Designing a minibinder against UPF0342 protein BY453_101172

The target is UPF0342 protein BY453_101172 from Halanaerobium.

Target sequence: MSVQDTARRLQRKLKNSDEYQNYLELRKKVMAKEGSKKMLRDYQNLMMEMQTKRMSGEELSEEDKEKLQNLQNFIEINNNVKKYLEAEYSLSKMINDIQKIIFSDIEVGIPEQELQDDTVQDDTEESN

Starting binder: DRLAYLFNMLFRYLWKKLKTPEQKRKARLVKINFFREIAKAKDKEEAERIYRKQARKLLKVAKEKQ

Computed backbone of the complex, before any changes:
Amino acid sequence: MSVQDTARRLQRKLKNSDEYQNYLELRKKVMAKEGSKKMLRDYQNLMMEMQTKRMSGEELSEEDKEKLQNLQNFIEINNNVKKYLEAEYSLSKMINDIQKIIFSDIEVGIPEQELQDDTVQDDTEESN
Amino acid sequence: DRLAYLFNMLFRYLWKKLKTPEQKRKARLVKINFFREIAKAKDKEEAERIYRKQARKLLKVAKEKQ
């Protein structure tokens, strides 16, 4: 059986999983109402904006922190958006675990550092 | 777990902003390397270090030629 045939079997198992089916059901419920859809969009965009600020060294303003807290509070009250995020997380965990397995000990590409000049590839220099 | 979830959210967010095939190729390699490294993480501190490293690389790729 080829690598691709095994991957197709995995894909069928994933599509039939409880995690995927529950995610699809809750996704439909959230997408059916503009209020829920907007709430999810606003939350995800704000979270990503704050993460990019954090990674680039920018400080979050008190206004930013308050916006996120307010959205989180609204999500806790909105049962469908909360359940959707839980289902998405569960599905994402399953997919992430699969990706960890597939890419474990698989080398893709040659790092640019190994393709660089060989003039400093002995033990006298600390590797970073 | 939560770091892999956050990385995928960041990846989807930044993927929309990538304009060239070279940016997309580099981003895919960052994702592959992230999952390879995170699979070997022994504790939360190592996982956090891996996340920050690969997330910063992804941000750098998204800023190229914009």

Every structure and binding outcome here comes from computation, not experiment.

The first mutant pairs Y5L in helix 1 with F35V in helix 2. In the starting design, our reference, binder Tyr5 hydrogen-bonds to target Glu88 and lies against Tyr89 and Ser92, while binder Phe35 rests on target Asn96 and Gln99. The modelled interaction gets weaker, with no reliable binding pose. The smaller aliphatic side chains probably cannot cover what the rings did.

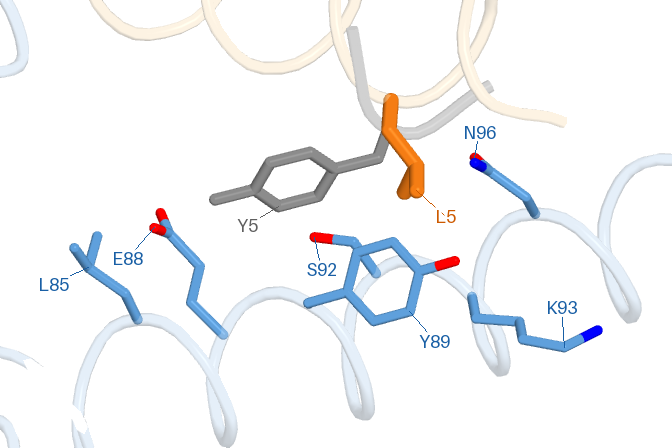
Y5L beside target Glu88, Tyr89 and Ser92, with the old side chain gray, the new one orange and target residues blue. Throughout, dashed lines are the polar contacts of just the one model drawn; the text counts only contacts that most of the models share.

Next come L10R and F35W. Binder Leu10, in helix 1, grazes target Met48, and binder Phe35 covers target Asn96 and Gln99. Predicted affinity decreases, and the binder's placement becomes uncertain. A charge beside methionine or an oversized ring could be responsible.

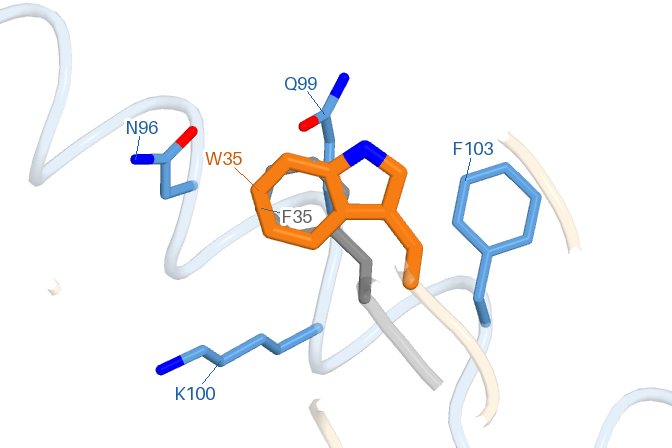
F35W with target Asn96, Gln99, Lys100 and Phe103.

R2D, L10M, A39D and L59A span all three helices, where the old residues meet target Tyr89, Met48, Lys100 and Met55, respectively. The modelled interface is about as good as before, so the reference stays. Binder Asp2 hydrogen-bonds to target Tyr89, and binder Asp39 keeps the contact with target Lys100 that binder Ile38 loses. Binder Met10 reaches target Met55 as Ala59 largely leaves it, so gains and losses may cancel.

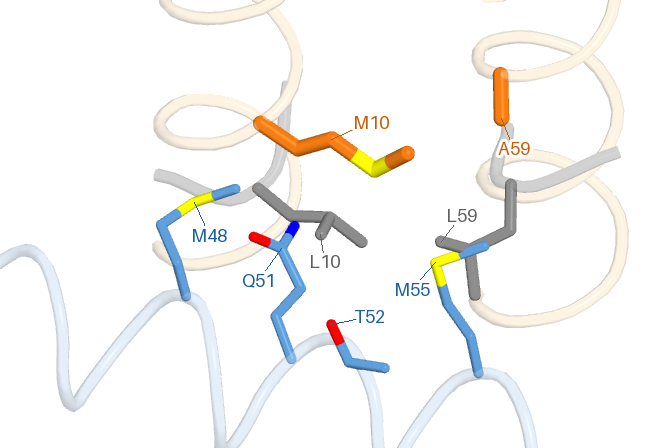
L10M and L59A near target Met48 and Met55.

Y5L with F35T replaces the rings lying on target Glu88 and Tyr89 and on Asn96 and Gln99. The modelled interface deteriorates, leaving no dependable pose. Lost aromatic surface is again the likely cause, though the two sites cannot be separated.

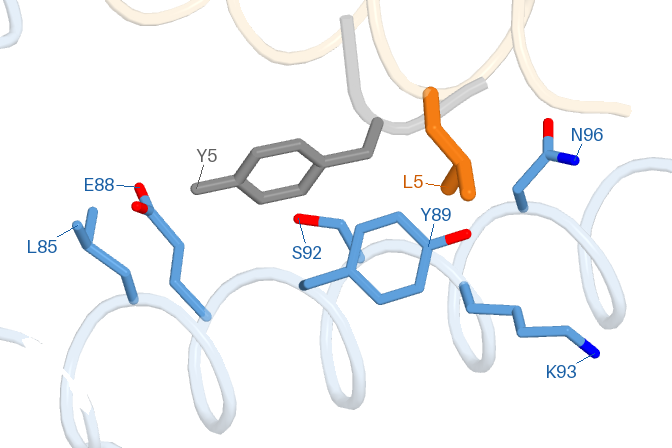
Y5L facing target Glu88, Tyr89 and Ser92.

The next mutant carries L6M, Y13I, I32Y and A55I. In helix 1, Leu6 brushes target Met47 and Gln51, and Tyr13 contacts target Met48. Ile32 in helix 2 sits on target Phe103 and Val108, and Ala55 in helix 3 on target Met55. Predicted affinity falls. No trustworthy pose shows why, but extra bulk at binder positions 32 and 55 may crowd these contacts.

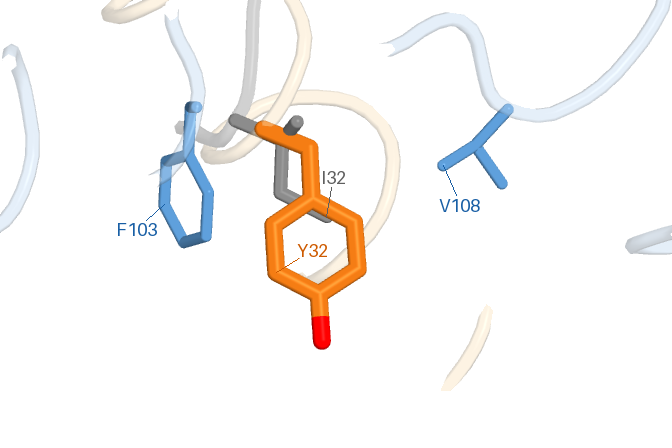
I32Y beside target Phe103 and Val108.

D1V, Y5E, I32L and R36P alter the binder's Tyr5 and Ile32 along with two charged residues. N-terminal Asp1 forms a salt bridge with target Lys100, and Arg36 in helix 2 contacts target Phe103 and hydrogen-bonds to the Ile106 backbone. The modelled interaction weakens, and the pose is unresolved. Glutamate may repel target Glu88, and proline may disrupt helix 2.

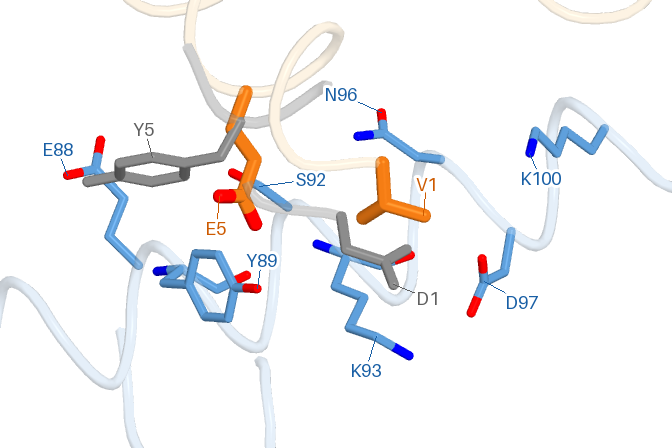
Y5E and D1V with target Glu88, Tyr89, Lys93 and Lys100.

R2V, L6E, E48R and A55G follow. Binder Arg2 makes a backbone hydrogen bond to target Tyr89, and Leu6 skims target Gln51. In helix 3, Glu48 pairs with target Arg54 and Ala55 touches target Met55. Predicted affinity is essentially unchanged, and the reference is kept. Binder Val2 and Gly55 make only faint contact and Arg48 none that lasts, but Glu6 takes over the salt bridge to target Arg54 and adds a backbone hydrogen bond to Gln51, plausibly compensating.

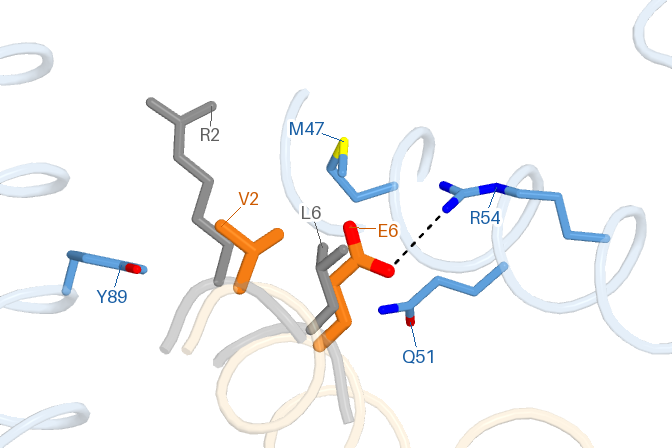
L6E and R2V near target Gln51, Arg54 and Tyr89.

Another mutant combines K31T, F35N, A39E and Y51L. Along helix 2, Lys31 grazes target Gln99, Phe35 covers it, and Ala39 meets target Lys100. Tyr51 in helix 3 lightly touches target Gln51 and Met55. The modelled interface deteriorates, with no clear docking arrangement. Losing the Phe35 ring is a reasonable suspect, though it is not isolated.

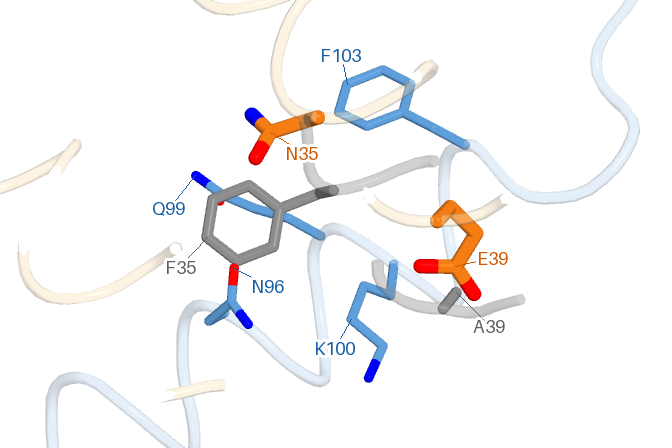
F35N and A39E beside target Asn96, Gln99 and Lys100.

R2V, I38Q, A39Q and L59Y change the binder's contact with target Tyr89, two helix 2 contacts with target Lys100, and a helix 3 contact with target Met55. The modelled interaction gets weaker and the pose unreliable. Since R2V appeared in a neutral mutant, the glutamines or the bulky tyrosine seem likelier causes.

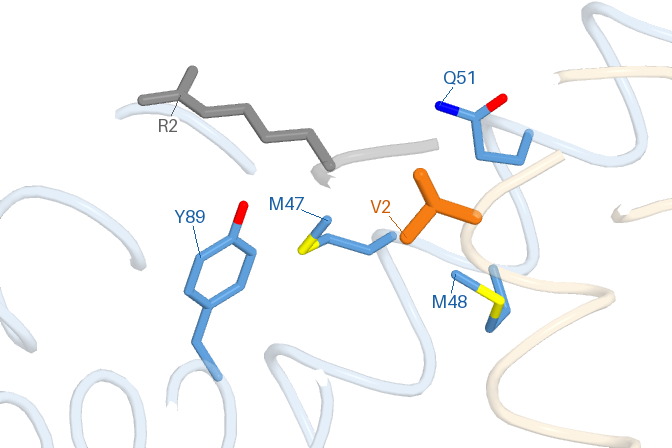
R2V, laid onto the earlier design's pose, with target Met47, Met48, Gln51 and Tyr89.

With Y5W, L6T, R12K and R56K, both binder partners of target Glu88 change: Tyr5 and the salt-bridging Arg12 of helix 1. Binder Leu6 and helix 3's Arg56 only brush the target, near Gln51 and Met55. Predicted affinity decreases, and no convincing pose emerges. Tryptophan and lysine may keep the general chemistry but miss the geometry around Glu88.

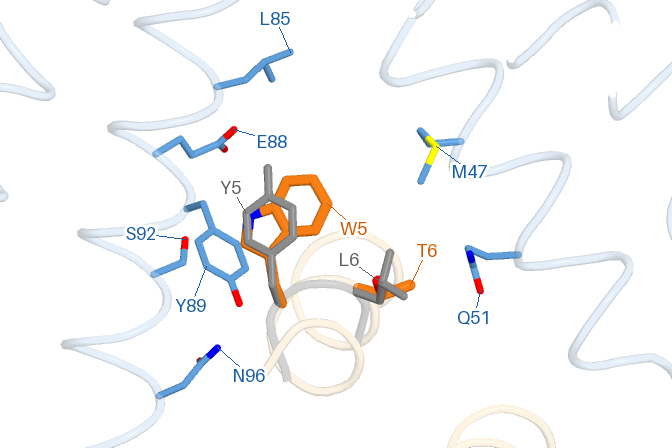
Y5W and L6T with target Met47, Gln51, Glu88 and Tyr89.

Now take N8S, L10M, L29I and R52L. In helix 1, Asn8 hydrogen-bonds to target Asn96 and Leu10 grazes target Met48. Leu29 in helix 2 rests on target Val108, and Arg52 in helix 3 hardly reaches target Arg54 and Met55. The modelled interaction gets much stronger, and this mutant becomes the reference. Binder Ser8 keeps the hydrogen bond and Ile29 loosens, while Met10 settles against target Met48 and Gln51, and Leu52 against target Arg54 and Met55. Binder Ala4, Met9 and Phe35 gain contacts with target Asn96, Met47 and Lys100, respectively. Better nonpolar packing and removal of a positive charge beside Arg54 probably contribute, but no substitution can be credited alone.

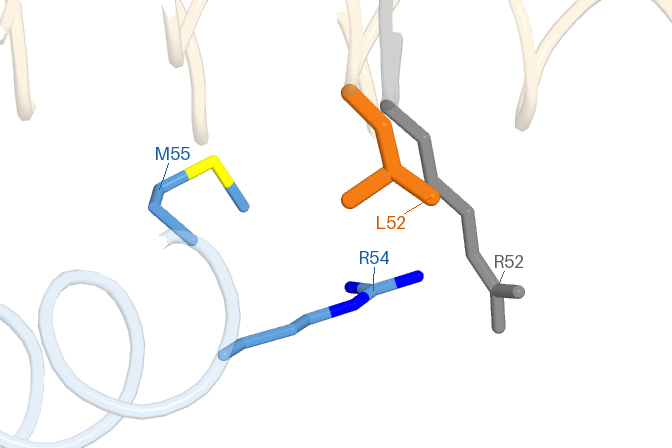
R52L beside target Arg54 and Met55.

On this background come Y5F, L6H, I38V and R56Q, whose old residues contact target Glu88, Gln51, Lys100 and Met55, respectively. Predicted affinity drops sharply. Binder Phe5 still lies on target Tyr89 and Ser92 but lacks the hydroxyl that bonded to Glu88. Binder Val38 holds its contact, His6 loosens, and Gln56 keeps a hydrogen bond to the target Met55 backbone without the packing. Binder Met9 and Leu52 also lose contacts, so several losses probably add up.

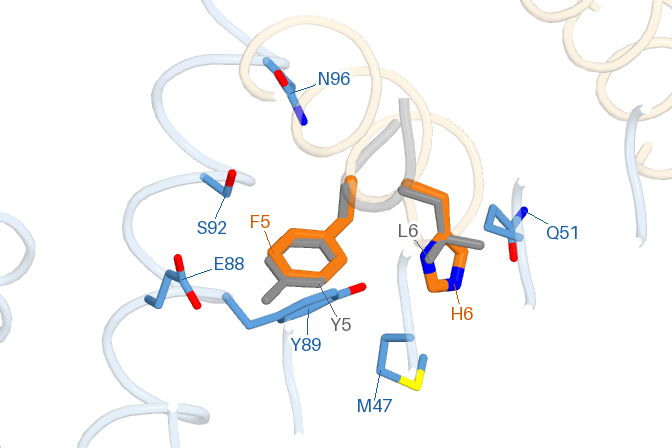
Y5F and L6H near target Gln51, Glu88 and Tyr89.

N33M and F35Q both lie in helix 2, where Asn33 skims target Val108 and Phe35 spans target Asn96, Gln99 and Lys100. The modelled interface deteriorates greatly. Binder Met33 finds no stable partner, while Gln35 hydrogen-bonds to target Gln99 and touches Phe103. Binder Ala4 and Ser8 lose their hydrogen bonds to target Asn96, and Ile32 leaves target Phe103, suggesting that the ring supports neighbouring contacts too.

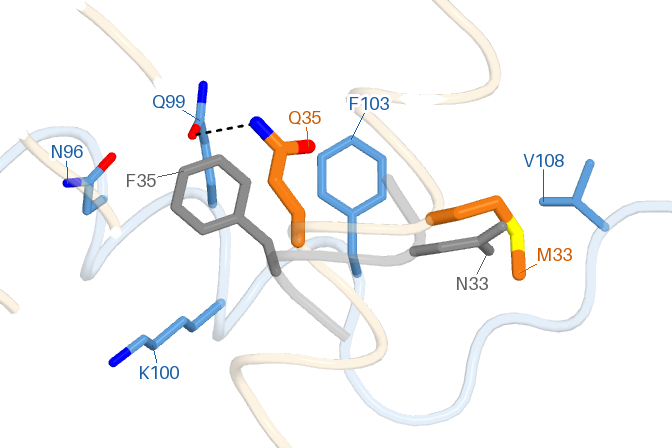
F35Q and N33M with target Asn96, Gln99, Phe103 and Val108.

K31N and A55G replace a lysine that grazes target Gln99 and an alanine resting on target Met55. Predicted affinity increases, and both substitutions join the reference. Binder Asn31 hydrogen-bonds to target Gln99, and binder Met10 reaches target Met55 as Gly55 recedes from it. The short amide may suit Gln99 better than a long, flexible lysine, although the repacking could also contribute.

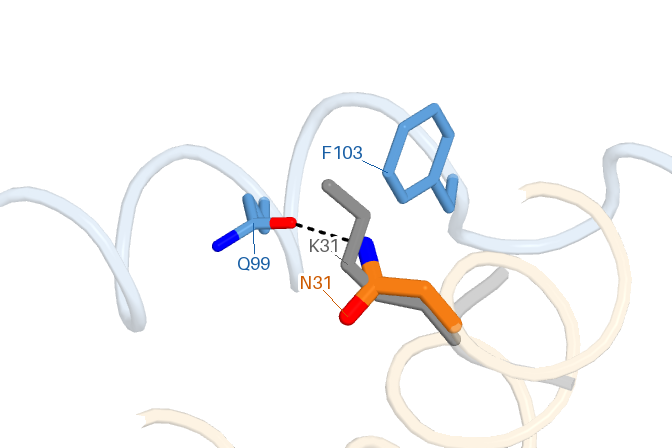
K31N beside target Gln99 and Phe103.

M10Q, F35M, A39M and E48D alter binder contacts with, in order, target Met48 and Met55, the Asn96 to Lys100 stretch, Lys100, and Arg54. The modelled interaction becomes much weaker, and the pose shifts. Binder Asp48 keeps its salt bridge and Met39 extends to target Phe103 and Ser104, but Gln10 loses target Met48 and Met35 only brushes target Gln99. The bridge from binder Arg12 to target Glu88 also breaks. Losing the ring while adding bulk nearby may unseat the binder.

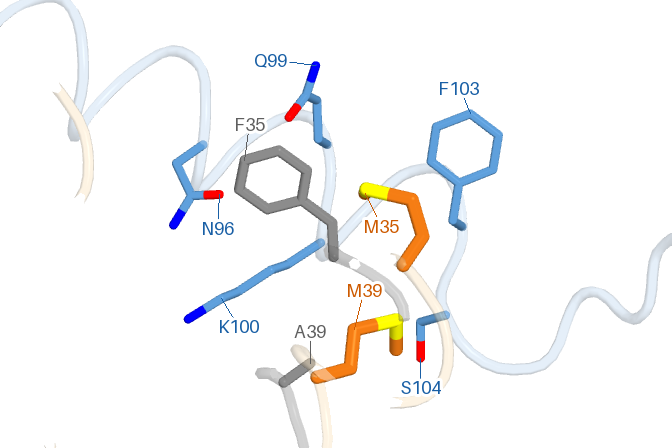
F35M and A39M with target Gln99, Lys100, Phe103 and Ser104.

L6Y, Y13E, D43S and Q66N change two helix 1 residues, lying on target Gln51 and Met48, and two loop residues without lasting target contact. Predicted affinity decreases steeply. Binder Tyr6 moves to target Met47, Glu13 stays on target Met48, the loop positions remain unengaged, and binder Asp1 loses its salt bridge to target Lys93. A carboxylate against methionine and a larger residue at position 6 are plausible costs.

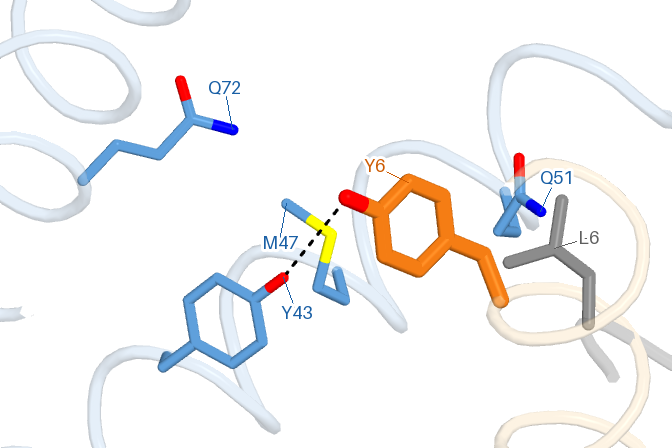
L6Y near target Tyr43, Met47 and Gln51.

The best design is therefore the K31N and A55G mutant, which also carries N8S, L10M, L29I and R52L. Its interface is confidently modelled and greatly improved over the start.

Final binder: DRLAYLFSMMFRYLWKKLKTPEQKRKARIVNINFFREIAKAKDKEEAERIYLKQGRKLLKVAKEKQ

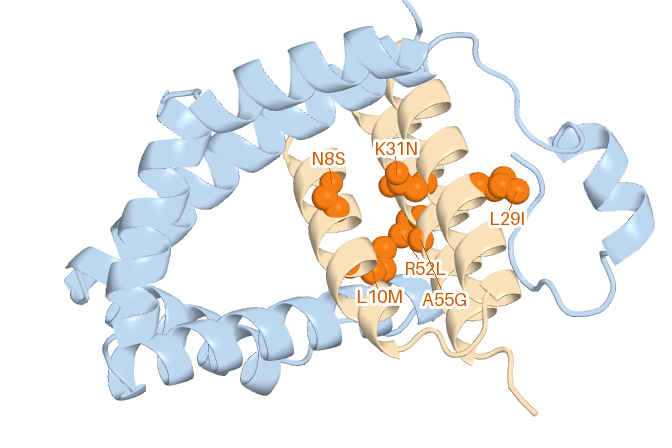
The final complex, with the target pale blue, the binder pale orange and side chains that differ from the start as orange spheres.

The predictions favor a binder with Tyr5 against target Glu88, Tyr89 and Ser92, and Phe35 across target Asn96, Gln99 and Lys100. Every mutant replacing either fares worse, although neither is changed alone. They also favor largely nonpolar side chains over the target's hydrophobic patches: binder Met9, Met10, Tyr13, Leu52 and Leu59 on target Met47, Met48 and Met55, and binder Ile32 on target Phe103 and Val108.

Around this packing, the preferred model pairs binder Asp1, Arg12, Lys40 and Glu48 with target Lys100, Glu88, Asp105 and Arg54, respectively, while binder Asn31 and Arg36 hydrogen-bond to target Gln99 and the Ile106 backbone. Binder positions 2, 39, 48 and 59 tolerate some substitutions. The predictions suggest keeping position 55 small and avoiding charges against target Met48, proline within helix 2, and even conservative replacements for binder Tyr5 and Phe35.